User: A tryptophan, flat and aromatic, sits on a strand in this site on a PEGA domain-containing protein from Candidatus Scalindua sp. How does the starting nanobody meet it?

Target: MNKKNYFYVILLIGSIFLNGCRTMQLYTGDRLPREEVAIIKTNMESWFRNTWISEIDGKPVGIMNTKVEVLPGAHTLRIKVKDSEFAQPVYVGVDTISFEAEAGHIYRVDGKVKRVEAVTWVIDEETNAPVTRGRKMQLEDSK

Starting nanobody: EVQLVESGGGLVQAGGSLRLSCVASGIDISDDMLAWYRQPPGNERDWVATIKGSITGYADSVKGRFTVSRDNAKNTLYLQMNSLEPEDTATYYCWDVSNDIWGQGTLVTVSS

Modelled complex:
């Protein structure tokens, strides 16, 4: 295999791994068909996002895990919230929210943040239905 | 003083139409996720429709018959209900999901 062909093989392998790293499997065993699992979309913490998932079922969500595959059934999300992009102090909050996931469905967390208060909820993207009540929390100074 | 107040319910014959209104006071609902739910007699509340911005969602049982809309200038959520069936008989509630506030409900009765 010459240098050029070896380079293409490395690029193909790297591309496959990068795609796999973006979709985390949160259950043990072989990867199940898409229609037998649910997907939870995560929001990574950044200077322009105010609500994201840090853990699912007690397991940390990695910085590159934008989608997580889970079995159908009950799941618990650890939600982090912040208010402030440019000003100090930064207000932060943590809460948990539980919901029932259906096979073949995609879920995300939404939130409304007002300085020291926030409300969060889970959305089923297949129906656009909320699947939890809004959960209210108080935000605290991060100092 | 934050309230959502539903109106427009009543008795209607099968095949008829009603428009429900949900007026918010004490909050601005312009950027909120809003929903309609209904509770048939003796049953739990069931999701009917959702709206956020231009994105809408409907329960399968009402698709093509019901339309959710909003008028931000009036701080009001609407549900246009067409081709009503007796199975649509329920108390209809509006819900501001973003603030977790419910209205008190308005009764819709569809007779055959």
């Amino acid at each position: 295999m010459n240098k050029k062909n070896y380079f293409y093989v490395i690029l193909l392998i790297g591309s496959i791994f990068l795609n796999g790293c973006r979709t985390m499997q949160l259950y043990t065993g072989d990867r199940l068909p898409r229609e037998e699992v649910a997907i939870i979309k995560t929001n990574m913490e950044s200077w322009f996002r105010n609500t994201w998932i840090s853990e699912i079922d007690g397991k940390p969500v990695g910085i590159m895990n934008t989608k997580v595959e889970v079995l159908p059934g009950a799941h618990t999300l650890r939600i982090k919230v912040k208010d402030s992009e440019f000003a100090q102090p930064v207000y932060v909050g943590v809460d948990t929210i539980s919901f029932e996931a259906e096979a073949g469905h995609i879920y995300r967390v939404d939130g409304k943040v007002k300085r020291v208060e926030a409300v969060t909820w889970v959305i089923d993207e297949e129906t656009n239905a909320p699947v939890t009540r809004g959960r209210k929390m108080q935000l605290e100074d991060s100092k | 003083e934050v309230q959502l107040v539903e109106s427009g319910g009543g008795l209607v014959q099968a095949g008829g139409s009603l428009r429900l209104s949900c007026v918010a006071s004490g909050i601005d609902i312009s950027d909120d996720m809003l929903a309609w739910y209904r509770q048939p007699p003796g049953n739990e509340r069931d999701w009917v429709a959702t709206i956020k911005g231009s994105i809408t969602g409907y329960a399968d049982s009402v698709k093509g018959r019901f339309t959710v809309s909003r008028d931000n200038a009036k701080n009001t959520l609407y549900l246009q209900m067409n081709s009503l069936e007796p199975e649509d008989t329920a108390t209809y509630y509006c819900w501001d999901v973003s603030n977790d506030i419910w209205g008190q409900g308005t009764l819709v009765t569809v007779s055959s």

Expert: That is target W121, and the binder's M33, V97 and S98 lie against it. Numbering is sequential along each chain, not by an antibody scheme; residues mentioned from 110 upward are the target's, and lower ones the binder's. Every structure and binding effect here is a computed estimate, presumably reasonable but unmeasured. Each design is compared with the reference, the best so far, which changes only when a design beats it.

User: What does V97P/S98N do?

Expert: In CDR3, V97 rests on target W121 and P130, and S98 on K112 and W121. The predicted effect is strongly negative, and no reliable binding arrangement emerges. Proline may distort the loop or asparagine may crowd it, but the swaps can't be judged separately.

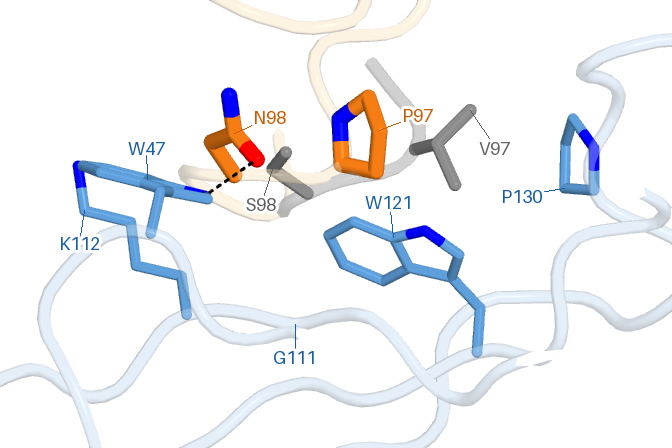
V97P/S98N near target K112, W121 and P130, with old side chains gray, new ones orange and target residues blue. The close-ups each come from a single predicted structure, whose polar contacts are dashed; only those that persist from model to model count as bonds in the text.

User: And M33Y/I55T?

Expert: M33 in CDR1 lies on target W121 and I123, while I55 in CDR2 grazes N128. This pair has a large negative predicted effect, leaving the binder's placement uncertain. Perhaps a rigid ring can't fit where flexible methionine does, though I55T could also be responsible.

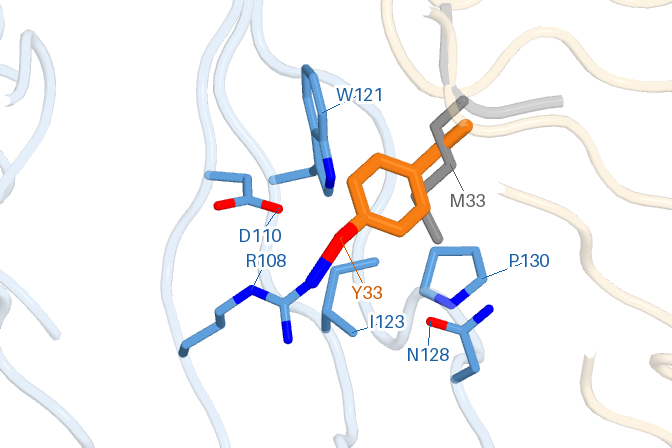
M33Y beside target W121 and I123.

User: What about T50L/N99K?

Expert: T50 in CDR2 contacts target N128 and hydrogen bonds to its backbone; N99 in CDR3 skims K112, V119 and K136. The predicted effect is very negative. No convincing complex forms. Leucine lacks the bonding hydroxyl, and lysine brings positive charge near two target lysines, so either might hurt.

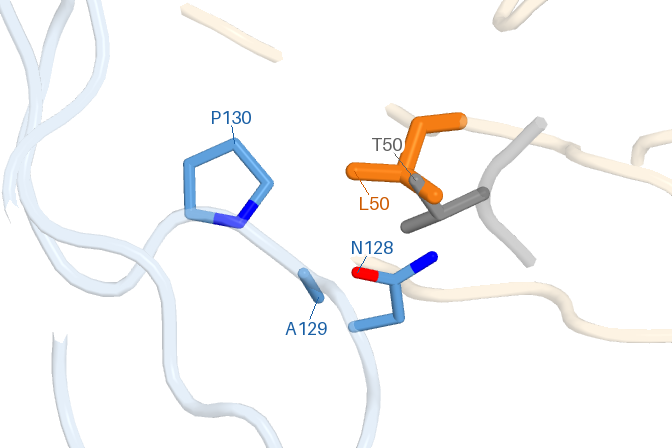
T50L with target N128, A129 and P130.

User: How does S98G fare?

Expert: S98 sits against target K112 and W121, and the predicted effect of removing its side chain is negative. Glycine only brushes those two and V119. Binder M33 loses W121 and D100 loses its salt bridge to R133, although N99 gains a hydrogen bond to K114 and D100 reaches K136. A more flexible CDR3 probably shifts the surrounding interface.

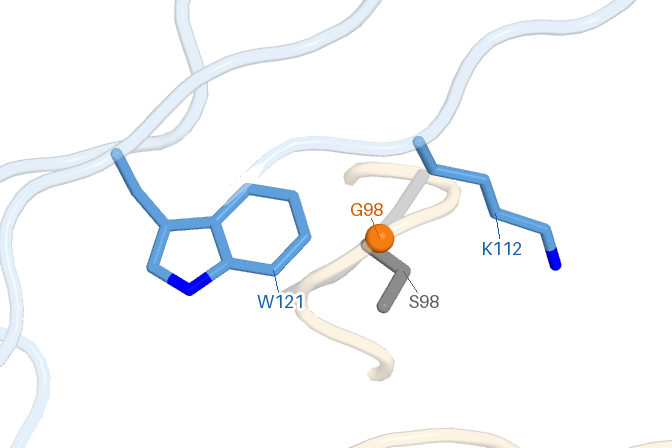
S98G next to target K112 and W121.

User: What happens with T56S?

Expert: T56 in CDR2 hydrogen bonds through its backbone to target N128. The predicted effect is sharply negative, with no dependable placement of the binder. Serine has the same backbone, so that contact doesn't explain it; threonine's branching may help hold the local shape.

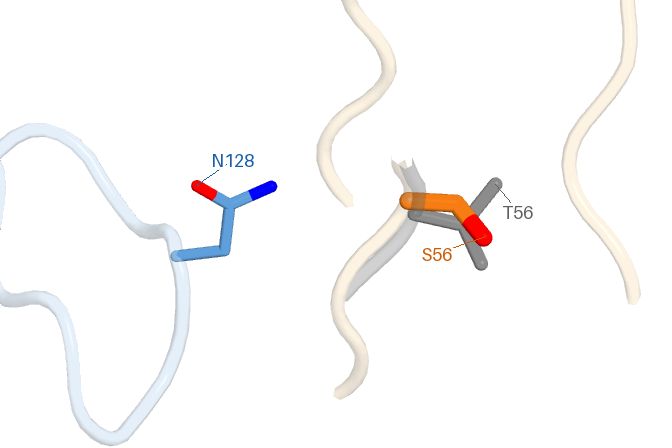
T56S alongside target N128.

User: And G57Y/S98A?

Expert: G57 in CDR2 lightly touches target T127 and N128, and S98 meets K112 and W121. Together the swaps have a strongly negative predicted effect, and the complex becomes uncertain. Added bulk at 57 or the missing hydroxyl at 98 could be the cause.

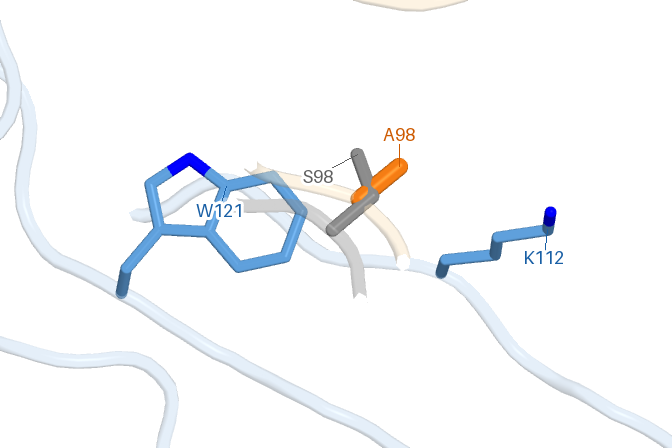
S98A with target K112 and W121.

User: What does G57Y do alone?

Expert: Replacing just this glycine beside target T127 and N128 gives a large negative predicted effect. Again there is no trustworthy arrangement, perhaps because the position needs glycine's small size or backbone freedom. This swap is enough to account for the previous result, leaving the effect of S98A unknown.

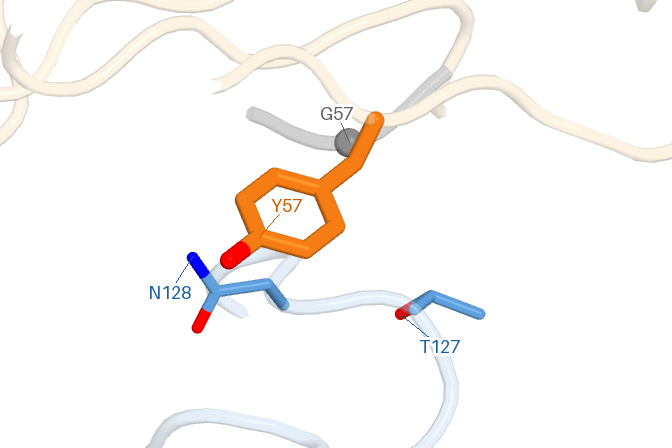
G57Y near target T127 and N128.

User: How about W95H/N99Q?

Expert: In CDR3, W95 leans on target P130 and R133, while N99 skims K112, V119 and K136. The predicted effect is positive, and this design replaces the start as the reference. H95 holds no steady target contact, Q99 keeps the same light touches, and binder D100 gains packing against K136. Removing the bulky tryptophan may let the loop settle, but neither swap can take the credit alone.

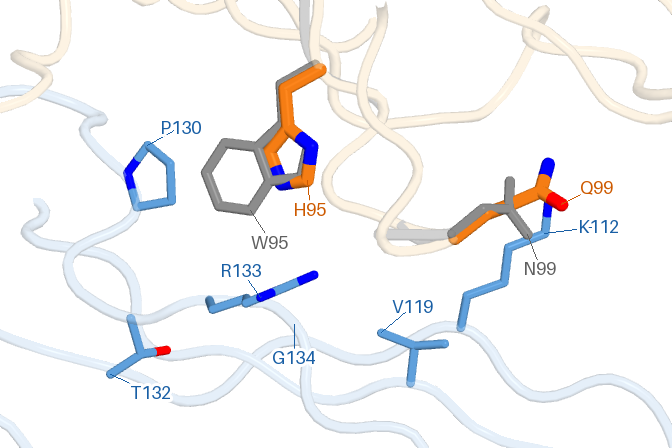
W95H/N99Q among target K112, V119, P130 and R133.

User: What does S98W do?

Expert: S98 still lies against target K112 and W121. The predicted effect is heavily negative, and the binder finds no clear seat. Since glycine also falls short, this spot seems to want a side chain, but a small one.

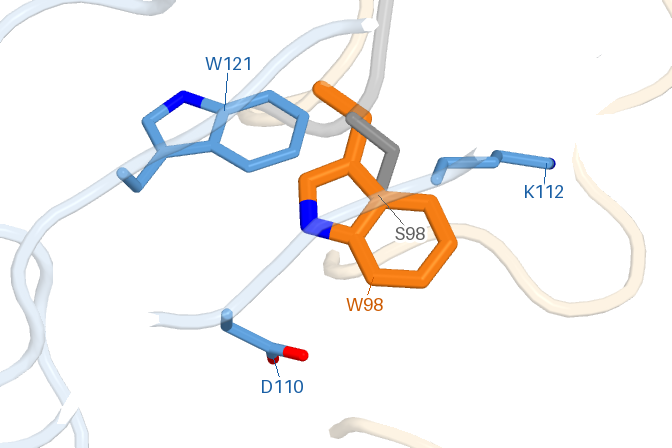
S98W beside target D110, K112 and W121.

User: And D32T?

Expert: D32 in CDR1 forms a salt bridge with target K112. Here the predicted effect is strongly negative. No credible complex remains, which suggests that the charge pair is an anchor that neutral threonine can't replace.

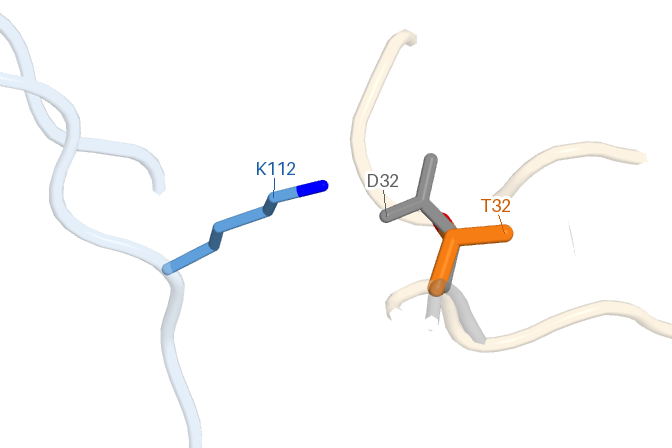
D32T with target K112.

User: What about I55L?

Expert: In the reference, I55 rests against target N128. The predicted effect is about neutral, so isoleucine stays. Leucine makes the same contact, suggesting that the exact branching matters little.

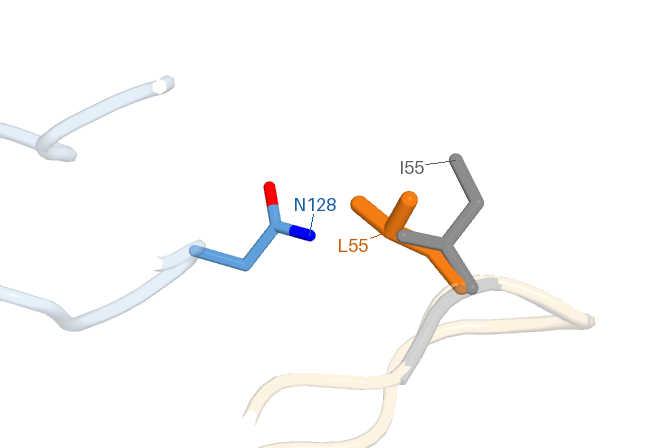
I55L next to target N128.

User: And I55R?

Expert: This replaces the same isoleucine on target N128, and its predicted effect is negative. Arginine hydrogen bonds to N128 instead of packing against it. An exposed bond competes with water and may not repay the cost of pinning down a long, charged side chain.

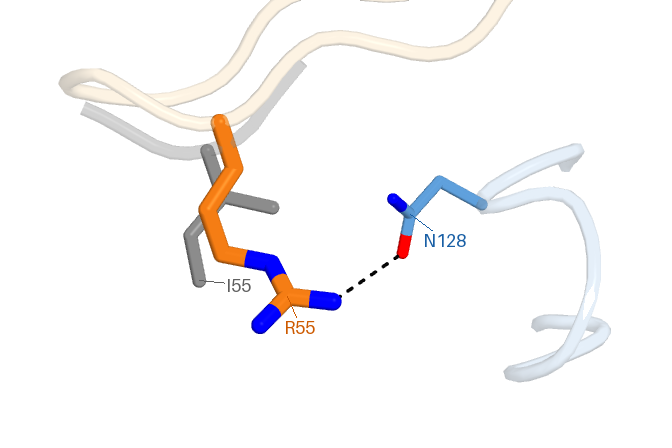
I55R alongside target N128.

User: How does D100I fare?

Expert: D100 in CDR3 makes a salt bridge with target R133 and contacts G134 and K136. The swap has a positive predicted effect and joins the reference. Isoleucine nestles against V119, G134, R135 and K136, while binder W102 now lies on R133. Nonpolar contact with valine and the carbon portions of its neighbours apparently outweighs the lost charge pair.

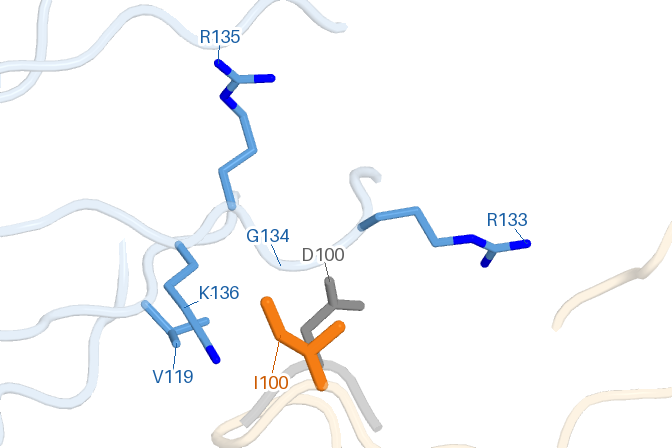
D100I among target V119, R133, G134, R135 and K136.

User: What happens with Y58S/V97N?

Expert: Y58 in CDR2 grazes target T127, and V97 sits on W121 and P130. The predicted effect is negative by a wide margin. S58 still grazes T127; N97 keeps P130 and hydrogen bonds to the G134 backbone but leaves W121, and binder W47 loses P130. A polar group on this nonpolar patch is a plausible cause, though Y58S may contribute.

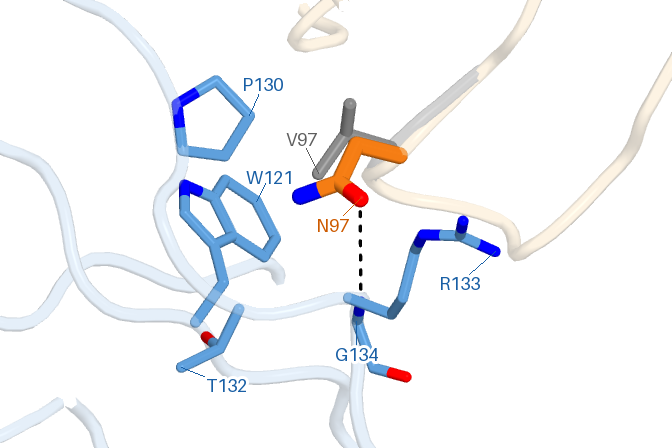
V97N near target W121, P130 and G134.

User: And Q99D?

Expert: Q99 now only brushes target K112. The predicted effect is roughly neutral, and glutamine is kept. Aspartate packs against K112 and forms a salt bridge with it, while binder T50 regains its hydrogen bond to the N128 backbone. With binder D32 already paired to that lysine, another acid may add little.

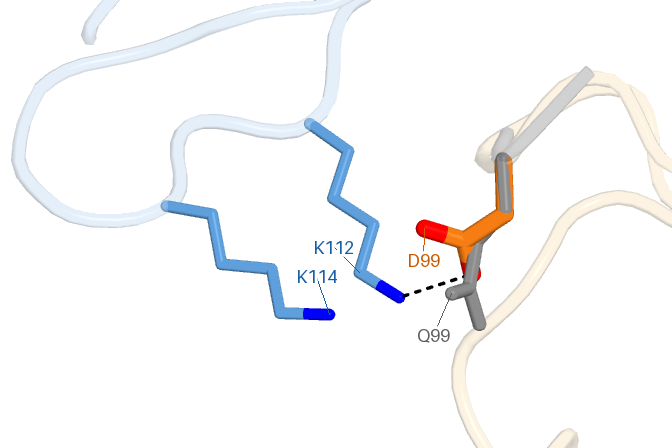
Q99D with target K112 and K114.

User: What about Y58W?

Expert: Y58 has only a glancing contact with target T127. The predicted effect is essentially nil, so tyrosine remains. Tryptophan touches T127 just as lightly, probably because this position lies at the rim.

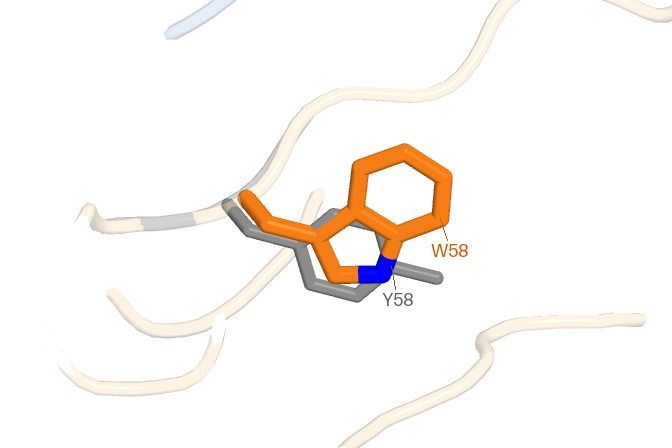
Y58W, with no target residue close enough to be drawn.

User: Which design comes out best, and what does this target want?

Expert: The best carries W95H/N99Q/D100I. Its predicted effect relative to the start is strongly positive, and its interface is modelled with confidence.

Final nanobody: EVQLVESGGGLVQAGGSLRLSCVASGIDISDDMLAWYRQPPGNERDWVATIKGSITGYADSVKGRFTVSRDNAKNTLYLQMNSLEPEDTATYYCHDVSQIIWGQGTLVTVSS

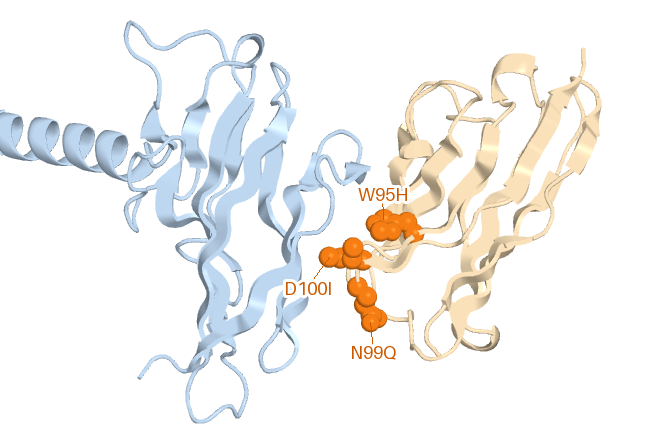
The whole final complex, with the target pale blue, the binder pale orange and side chains that differ from the start as orange spheres.

The predictions favor nonpolar cover for target W121, I123 and P130, supplied by binder M33 and V97, with W47 and T50 also on P130. Around that patch they favor complementary charges: binder D32 with K112 and, though never varied, K52 with D110. Isoleucine is preferred to aspartate at 100, beside target V119, while framework Y37 and W102 engage R133. H95 and Q99 are supported as a pair.

They also favor a small serine at 98, isoleucine or leucine at 55, and unchanged T56 and G57 near target N128. They argue against bulk at 57 or 98, glycine at 98, arginine at 55, removing the acid at 32 and, less certainly, a polar residue at 97. An added hydrogen bond or salt bridge does not by itself mean better predicted binding.